The target is an HTH merR-type domain-containing protein from Candidatus Roizmanbacteria, or possibly one domain of it.

Target sequence: MSDKPKNQPSVSLDNLPDLMTIKEVSHLLRVSPLTIKRWGKKGKLPAIRINSRGDRRYKKEVILRLLGEEKKEE

Starting antibody Fv, numbered sequentially along each chain: VH: QVQLVQSGSELKKPGASVKVSCKASGYTFKNYEMHWVRQAPGQGLEWMGWIFVLNGKTTYADDFKGRFVFSLDTSVSTAYLQISSLKAEDTAVYYCARDNERIATVDYWGQGTLVTVSS VL: DIVMTQSPLSLPVTPGEPASISCKSSQSLYDDDLDENLLAWYLQKPGQSPQLLIYWASNRASGVPDRFSGSGSGTDFTLKISRVEAEDVGVYYCKQFQDLQAFGQGTKLEIK

Predicted structure:
Amino acid sequence: MSDKPKNQPSVSLDNLPDLMTIKEVSHLLRVSPLTIKRWGKKGKLPAIRINSRGDRRYKKEVILRLLGEEKKEE
Amino acid sequence: QVQLVQSGSELKKPGASVKVSCKASGYTFKNYEMHWVRQAPGQGLEWMGWIFVLNGKTTYADDFKGRFVFSLDTSVSTAYLQISSLKAEDTAVYYCARDNERIATVDYWGQGTLVTVSS
Amino acid sequence: DIVMTQSPLSLPVTPGEPASISCKSSQSLYDDDLDENLLAWYLQKPGQSPQLLIYWASNRASGVPDRFSGSGSGTDFTLKISRVEAEDVGVYYCKQFQDLQAFGQGTKLEIK
């Protein structure tokens, strides 16, 4: 049964870019960028490297899956 | 109300083994790394390494590669430190400590387990 | 490996007076992504487990009195206690978490 309030702003999840920066992920998940880097090394949250500098990007679909796992644990 | 409750003190002879437990409560166990820290009598804190609870992957500080083994039983939210072939120099208090994912460093500590190794 | 060096190693203080503890790292602890220094301070009171005082060089942990403050960046860090109280006795450790983990040697704060 849905308990969504009438006329509230949409959940920001629908406005996420397809590829997120480490800072965007940090803000959404409320974890530090250092934790996100550690999760990448341990396989929990793989990063995509998008340039010669090795800048990290994270797939929105993976982030949403992690958020769904947290909701199940509640 | 985060708690890390460690097993009781141990008195061992050289050459024996010991397994220290650290039972976690008050948080979702699989979301955090667990650190182990040693403190010999009258000495400072030594970081021994950590275990990534999600997949059991371990990292040991150089001085602790070998006889020291970290493990988990996620069904009872418990981390373990096993020390084999005990030496007198292993006499110390051993702490488990939780890494906080929001600040990326340790925030809560167990009460410590004294392991005494003597002839 | 990042080496952490604390000074002084022993710090006798009269209650009500300020105290200052230095911590130096062999490499920078600054993280560009976090825009913070990956340095924490811990207090171990006699007979107790360590407790977190300061994280990211200058942020007080929950429940830590405001007489404790941390400062510094890069390789040089300082913990200050503005007015030492009897309950502040113990050993203070800095810890880097930029590359693995490492504690300083500790600074024993005593009432003289």

All the structures and binding effects that follow were predicted by computer, and none was measured in a laboratory.

## Variant 1

We begin with heavy-chain K30T/F52E/E101L, one mutation in each heavy-chain CDR, combined with light-chain D33E in CDR-L1. The starting antibody had no reliable placement on the target, so we could not say what the old residues touched.

This variant was predicted to bind more weakly. It did not settle into a convincing position either, leaving no contacts to explain the result. The starting design remained the current lead.

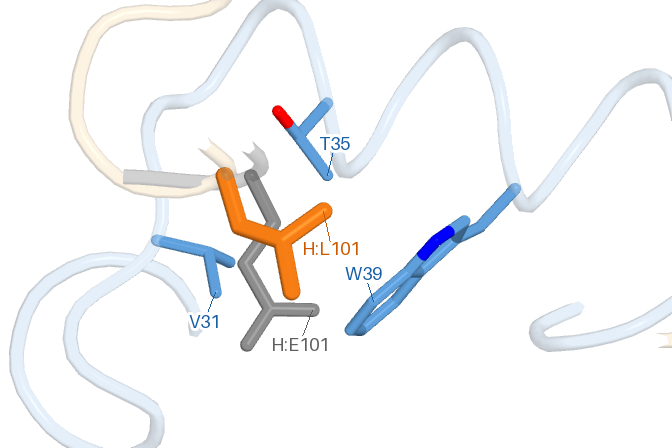
Heavy-chain E101L beside target V31, T35 and W39, with the old side chain in gray, the new one in orange and target residues in blue. Throughout, dashed lines are the polar contacts of just the one model drawn; a bond that most other predictions lack is treated as absent in the text.

## Variant 2

Next came heavy-chain F52L/L54M in CDR-H2, with light-chain D33I. Again, the original residues had no known partners.

By the score, the combination was inferior to the starting design. Its placement stayed uncertain, so the structure offered no explanation, and the mutations were dropped.

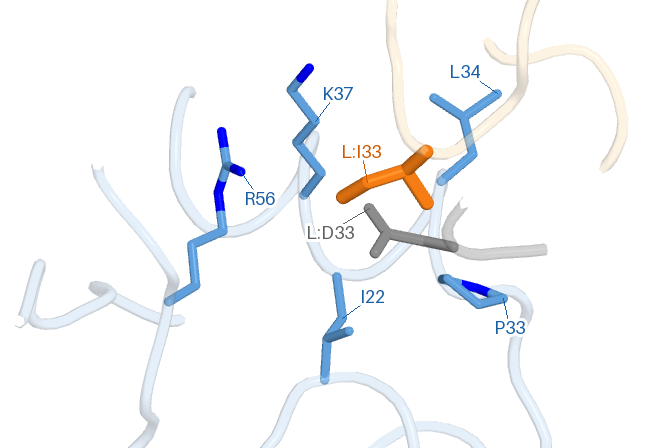
Light-chain D33I with target I22, P33, L34, K37 and R56.

## Variant 3

Here heavy-chain E101L in CDR-H3 was paired with light-chain Q98G in CDR-L3, still with no dependable picture of the old contacts.

The pair was predicted to boost binding and became the current lead. Now we had an interface to look at. Heavy-chain L101 nestled against target V31, T35 and W39, while its backbone hydrogen-bonded to T35 and to the backbone of S32. Light-chain G98 just grazed target R38.

That largely nonpolar patch plausibly suited leucine better than a charged glutamate, and glycine may have made room near the arginine. But E101L had also been in variant 1, so it was no guarantee of a gain, and the credit belonged to the pair.

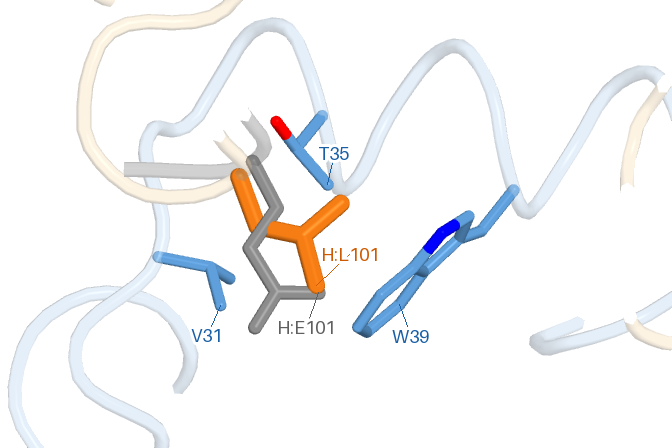
Heavy-chain E101L with target V31, T35 and W39.

## Variant 4

Now consider light-chain D33V/L100K. D33 lay against target I22 and formed salt bridges with K37 and R56, while L100 had no lasting contact.

Together the mutations were predicted to diminish binding, and the lead was unchanged. The antibody no longer docked reliably. The pair removed a negative charge and added a positive one, perhaps a poor move against a surface rich in lysine and arginine, but we could not separate the two effects.

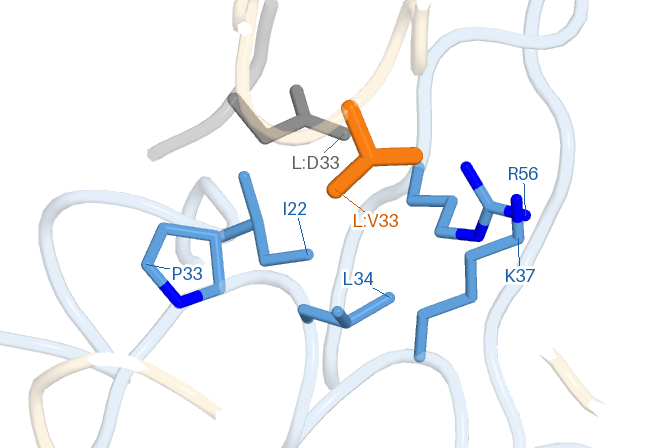
Light-chain D33V with target I22, P33, L34, K37 and R56.

## Variant 5

This variant joined heavy-chain L101M to light-chain D33E/D99P. The leucine occupied the target's V31, T35 and W39 patch, D33 paired with target K37 and R56, and D99 formed a salt bridge with target K41.

Predicted binding was far weaker, so the lead stood. No trustworthy complex emerged. Proline could not have kept the K41 salt bridge and might have distorted CDR-L3, though either of the other mutations could have contributed.

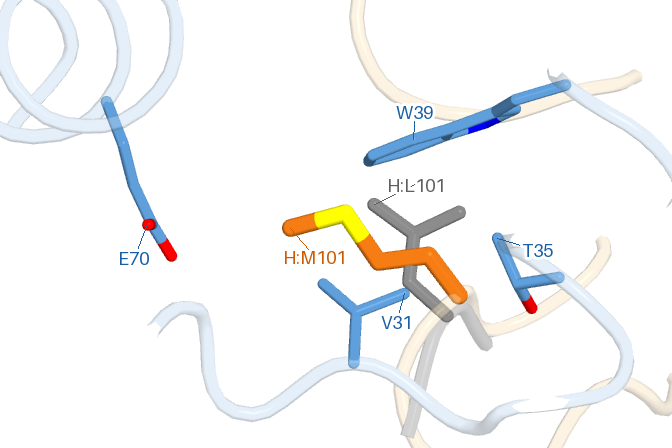
Heavy-chain L101M with target V31, T35, W39 and E70.

## Variant 6

Light-chain L34A was a single mutation in CDR-L1, where the leucine rested against target P33.

The variant was predicted to bind more tightly and took over as the current lead. Alanine still reached P33, and neighboring light-chain D33 now lay against target K37, although heavy-chain T59 lost a hydrogen bond to target K42. The smaller side chain may have let the loop settle more comfortably against the target's helix.

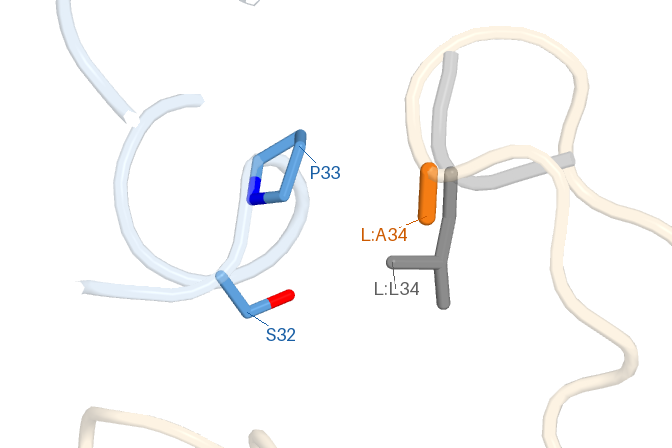
Light-chain L34A with target S32 and P33.

## Variant 7

Heavy-chain L101Y came with light-chain D33T/A34E. On the target, L101 contacted V31, T35 and W39, D33 touched I22 and bridged to K37 and R56, and A34 met P33.

This design was far inferior by the score and was set aside. Its position on the target became uncertain. A bulky tyrosine in the leucine's place, lost salt bridges and a charge beside the proline were all possible causes.

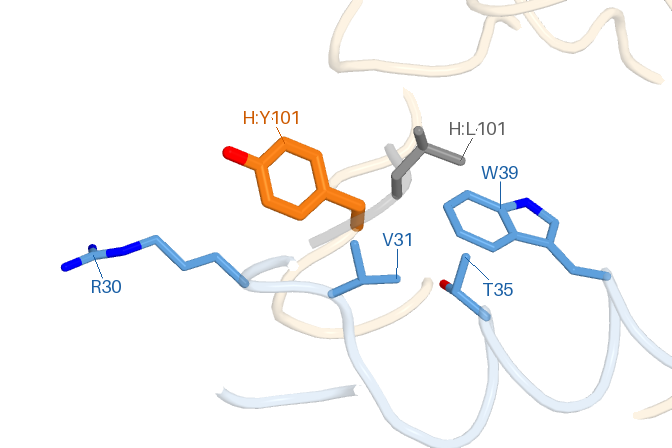
Heavy-chain L101Y with target R30, V31, T35 and W39.

## Variant 8

We turn to heavy-chain K30T/V53A/D99E/T105D. K30 formed a salt bridge with target E73, and D99 formed one with target R38. Neither V53 nor T105 touched the target consistently.

The set was predicted to boost binding, and all four mutations were carried forward. Heavy-chain E99 now paired with target K42, while T30, A53 and D105 made no steady contacts. Heavy-chain Y32 picked up target E73, and heavy-chain K57 hydrogen-bonded to the backbone of target K41. Contacts from heavy-chain W50 to target R38 and from light-chain A34 to target P33 disappeared.

Glutamate's extra reach and a more negative binder may both have suited this basic surface, but no mutation was tested alone.

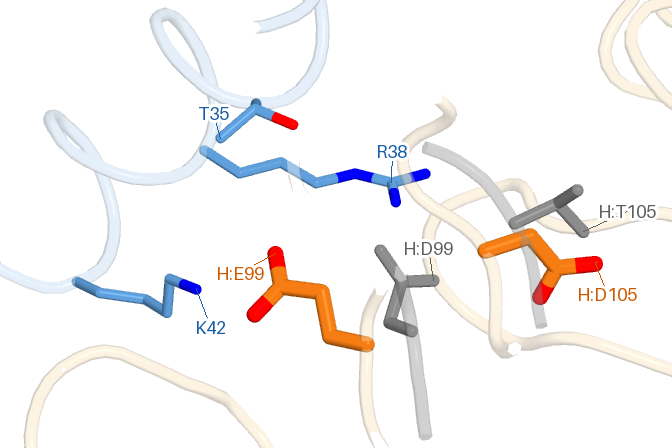
Heavy-chain D99E/T105D with target T35, R38 and K42.

## Variant 9

Light-chain F97Y added just a hydroxyl group. The phenylalanine leaned on target L34, and its backbone hydrogen-bonded to target R38.

That small addition was predicted to diminish binding sharply, and it was not kept. The backbone bond survived, but the L34 contact vanished. Heavy-chain E99 also switched from target K42 to R38, and heavy-chain Y32 no longer lay against target E73. The polar hydroxyl probably fitted this nonpolar spot badly and disturbed the wider interface.

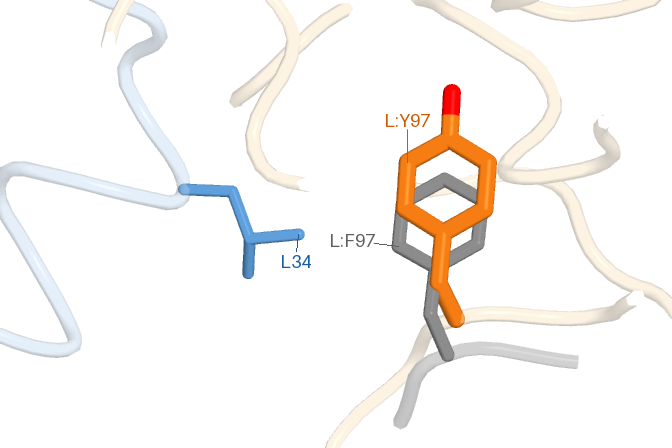
Light-chain F97Y with target L34.

## Variant 10

Heavy-chain F52W/L101E/R102K was combined with light-chain F97L. F52 lay against target K42 and K44, L101 filled its usual patch, and R102 skimmed target R30, V31 and S32. F97 met target L34.

The variant was predicted to bind much more weakly, leaving the lead in place. Heavy-chain W52 added target G43 to its contacts, and K102 only brushed target T35. E101 kept W39 and its backbone bond to T35, and even gained a salt bridge with target K44, but it lost V31 and the S32 bond. Light-chain L97 lost target L34, and heavy-chain T28 and Y32 released target E73. The new contacts apparently could not make up for the lost ones.

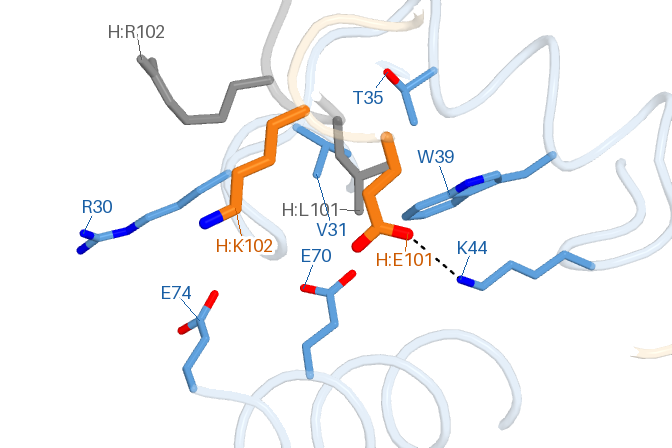
Heavy-chain L101E/R102K with target R30, V31, T35, W39, K44, E70 and E74.

## Variant 11

Next was heavy-chain F52L/N100D/L101I/R102N. F52 contacted target K42 and K44, and L101 sat against V31, T35 and W39. Its neighbors made only glancing contacts, N100 with target T35 and R102 with target R30, V31 and S32.

By the score, this was far inferior to the current lead, which stayed. The complex could not be placed with confidence. Isoleucine branches closer to the backbone than leucine and may have fitted differently, but with so much changed, that was only a guess.

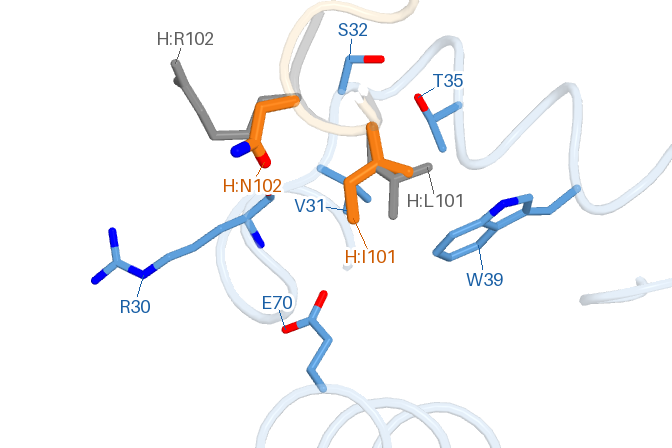
Heavy-chain L101I/R102N, laid onto the earlier design's pose, with target R30, V31, S32, T35, W39 and E70.

## Variant 12

Heavy-chain A104G removed a methyl group from CDR-H3. The alanine touched target L34, and its backbone hydrogen-bonded to target R38.

Predicted binding was essentially unchanged, and the lead kept its alanine. Glycine gave up the L34 contact but preserved the hydrogen bond, suggesting that the methyl group contributed little on balance.

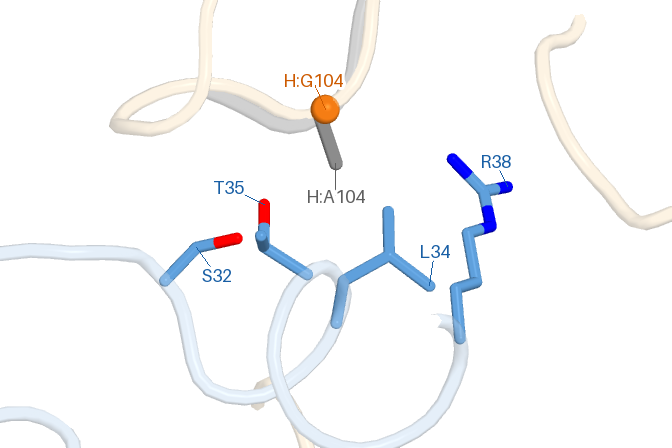
Heavy-chain A104G with target S32, L34, T35 and R38.

## Variant 13

Here heavy-chain L54I accompanied light-chain F97I. The leucine rested on target K44, and the phenylalanine engaged target L34 and R38.

These mutations were predicted to diminish binding and were dropped. Light-chain I97 kept both partners, but heavy-chain I54 hardly reached K44. Heavy-chain E33 and E99 both lost their salt bridges to target K42, despite new contacts from heavy-chain W50, F52 and T59. The weakened charge pairing may explain the decline, though we could not tell which mutation caused it.

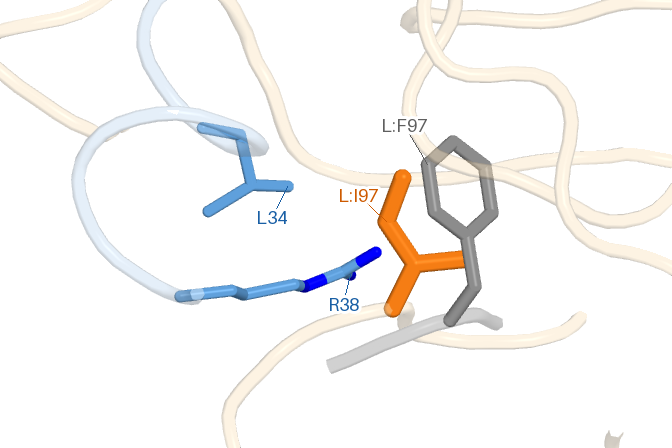
Light-chain F97I with target L34 and R38.

## Variant 14

Heavy-chain A104L enlarged the alanine that touched target L34 and bonded through its backbone to target R38.

The resulting antibody was predicted to bind far more weakly, so the lead held. The whole binder shifted. The new leucine met target T35, and the R38 bond was gone. Heavy-chain R102 gained a salt bridge with target E70, but heavy-chain T28, L54 and L101 lost contact with target E73, K44 and V31, respectively. Since glycine had been tolerated, the likeliest reading was that leucine simply did not fit.

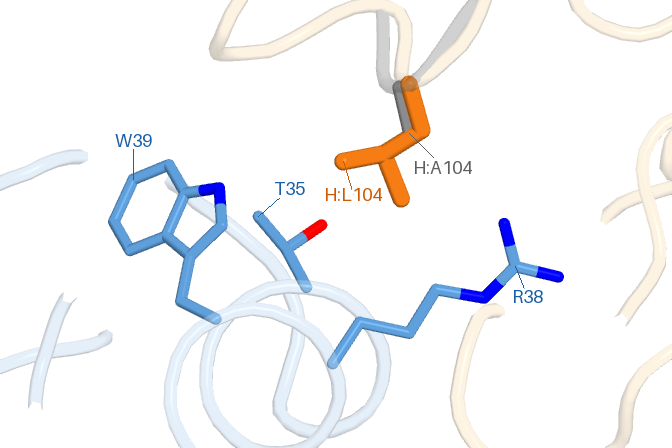
Heavy-chain A104L, with the old binder laid onto the new pose, beside target T35, R38 and W39.

## Variant 15

This variant combined heavy-chain A104G/D107E with light-chain D33V. A104 contacted target L34 and R38, D107 had no regular partner, and D33 lay against target K37 with salt bridges to K37 and R56.

The combination was superior by the score and became the current lead. Heavy-chain G104 kept its R38 bond, E107 stayed clear of the target, and heavy-chain Y32 no longer rested on target E73. Light-chain V33 traded the salt bridges for nonpolar contact with target P33 and K37.

Exposed salt bridges can be worth little, so that trade may have helped. Still, D33V had appeared in the weaker-scoring variant 4, with a different partner and background, and it was not isolated here either.

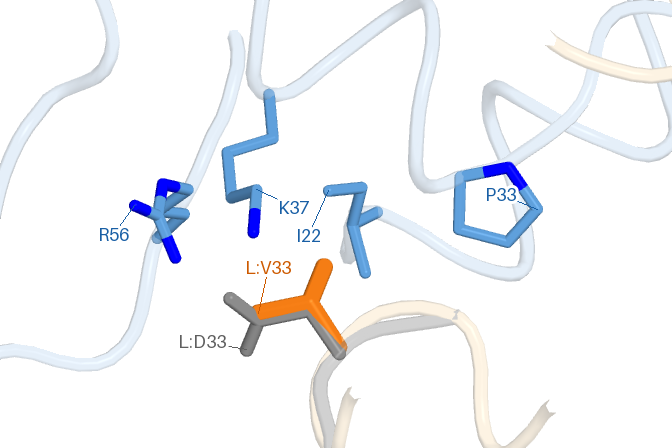
Light-chain D33V with target I22, P33, K37 and R56.

## Variant 16

Light-chain V33E put an acid in place of the valine lying against target P33 and K37.

It was predicted to bind more weakly, and the valine stayed. Glutamate formed salt bridges with target K37 and R56 but lost the close packing. In this background, a compact hydrophobic side chain seemed to be worth more than the charge pairs.

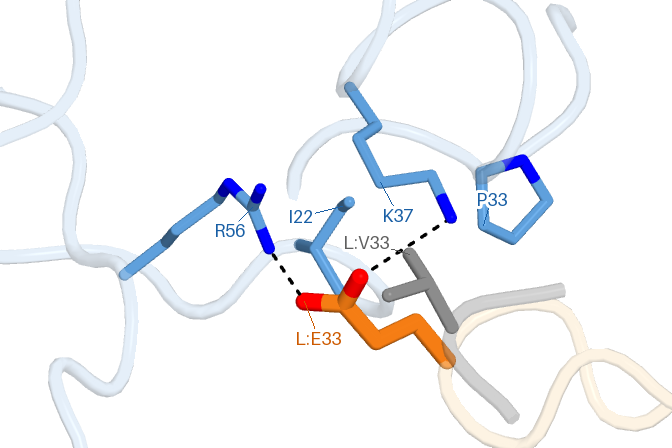
Light-chain V33E with target I22, P33, K37 and R56.

## The design and its target

The best design overall was variant 15, carrying heavy-chain K30T/V53A/D99E/E101L/A104G/T105D/D107E and light-chain D33V/L34A/Q98G. It had a confidently modelled interface and was predicted to bind far more tightly than the starting antibody.

Final sequence: VH: QVQLVQSGSELKKPGASVKVSCKASGYTFTNYEMHWVRQAPGQGLEWMGWIFALNGKTTYADDFKGRFVFSLDTSVSTAYLQISSLKAEDTAVYYCARENLRIGDVEYWGQGTLVTVSS VL: DIVMTQSPLSLPVTPGEPASISCKSSQSLYDDVADENLLAWYLQKPGQSPQLLIYWASNRASGVPDRFSGSGSGTDFTLKISRVEAEDVGVYYCKQFGDLQAFGQGTKLEIK

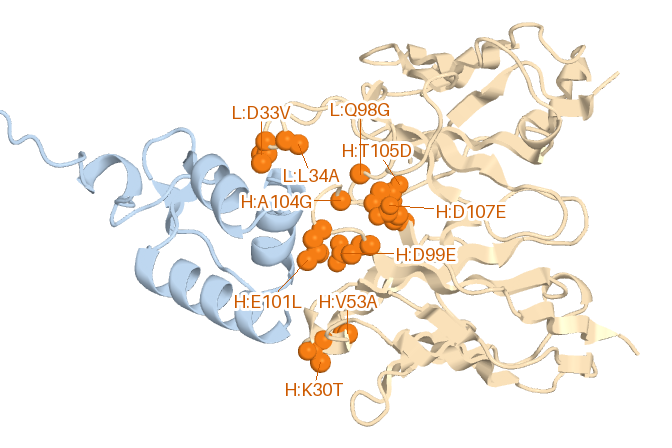
The whole final complex, with the target in pale blue, the binder in pale orange and side chains that differ from the start as orange spheres.

So what did this target want? The predictions favored well-fitted hydrophobic side chains: heavy-chain L101 against target V31, T35 and W39, light-chain F97 and L38 against target L34, and light-chain V33 against target P33 and K37. Heavy-chain W50, F52 and L54 covered the target's K42 and K44.

They also favored acids at particular places, with heavy-chain E33 and E99 meeting target K42, light-chain D31 meeting K37 and light-chain D99 meeting K41. Target R38 was held by the backbones of heavy-chain G104 and light-chain F97 and G98, and target E73 by the polar heavy-chain T28 and N31. Small residues suited heavy-chain position 104 and light-chain position 34.

The clearest things to avoid were bulk at heavy-chain 104, tyrosine at light-chain 97 and glutamate at light-chain 33. Every replacement of heavy-chain L101 also fared much worse, though always alongside other mutations. Even on this basic surface, the predictions did not favor gaining a salt bridge at the cost of a good nonpolar fit.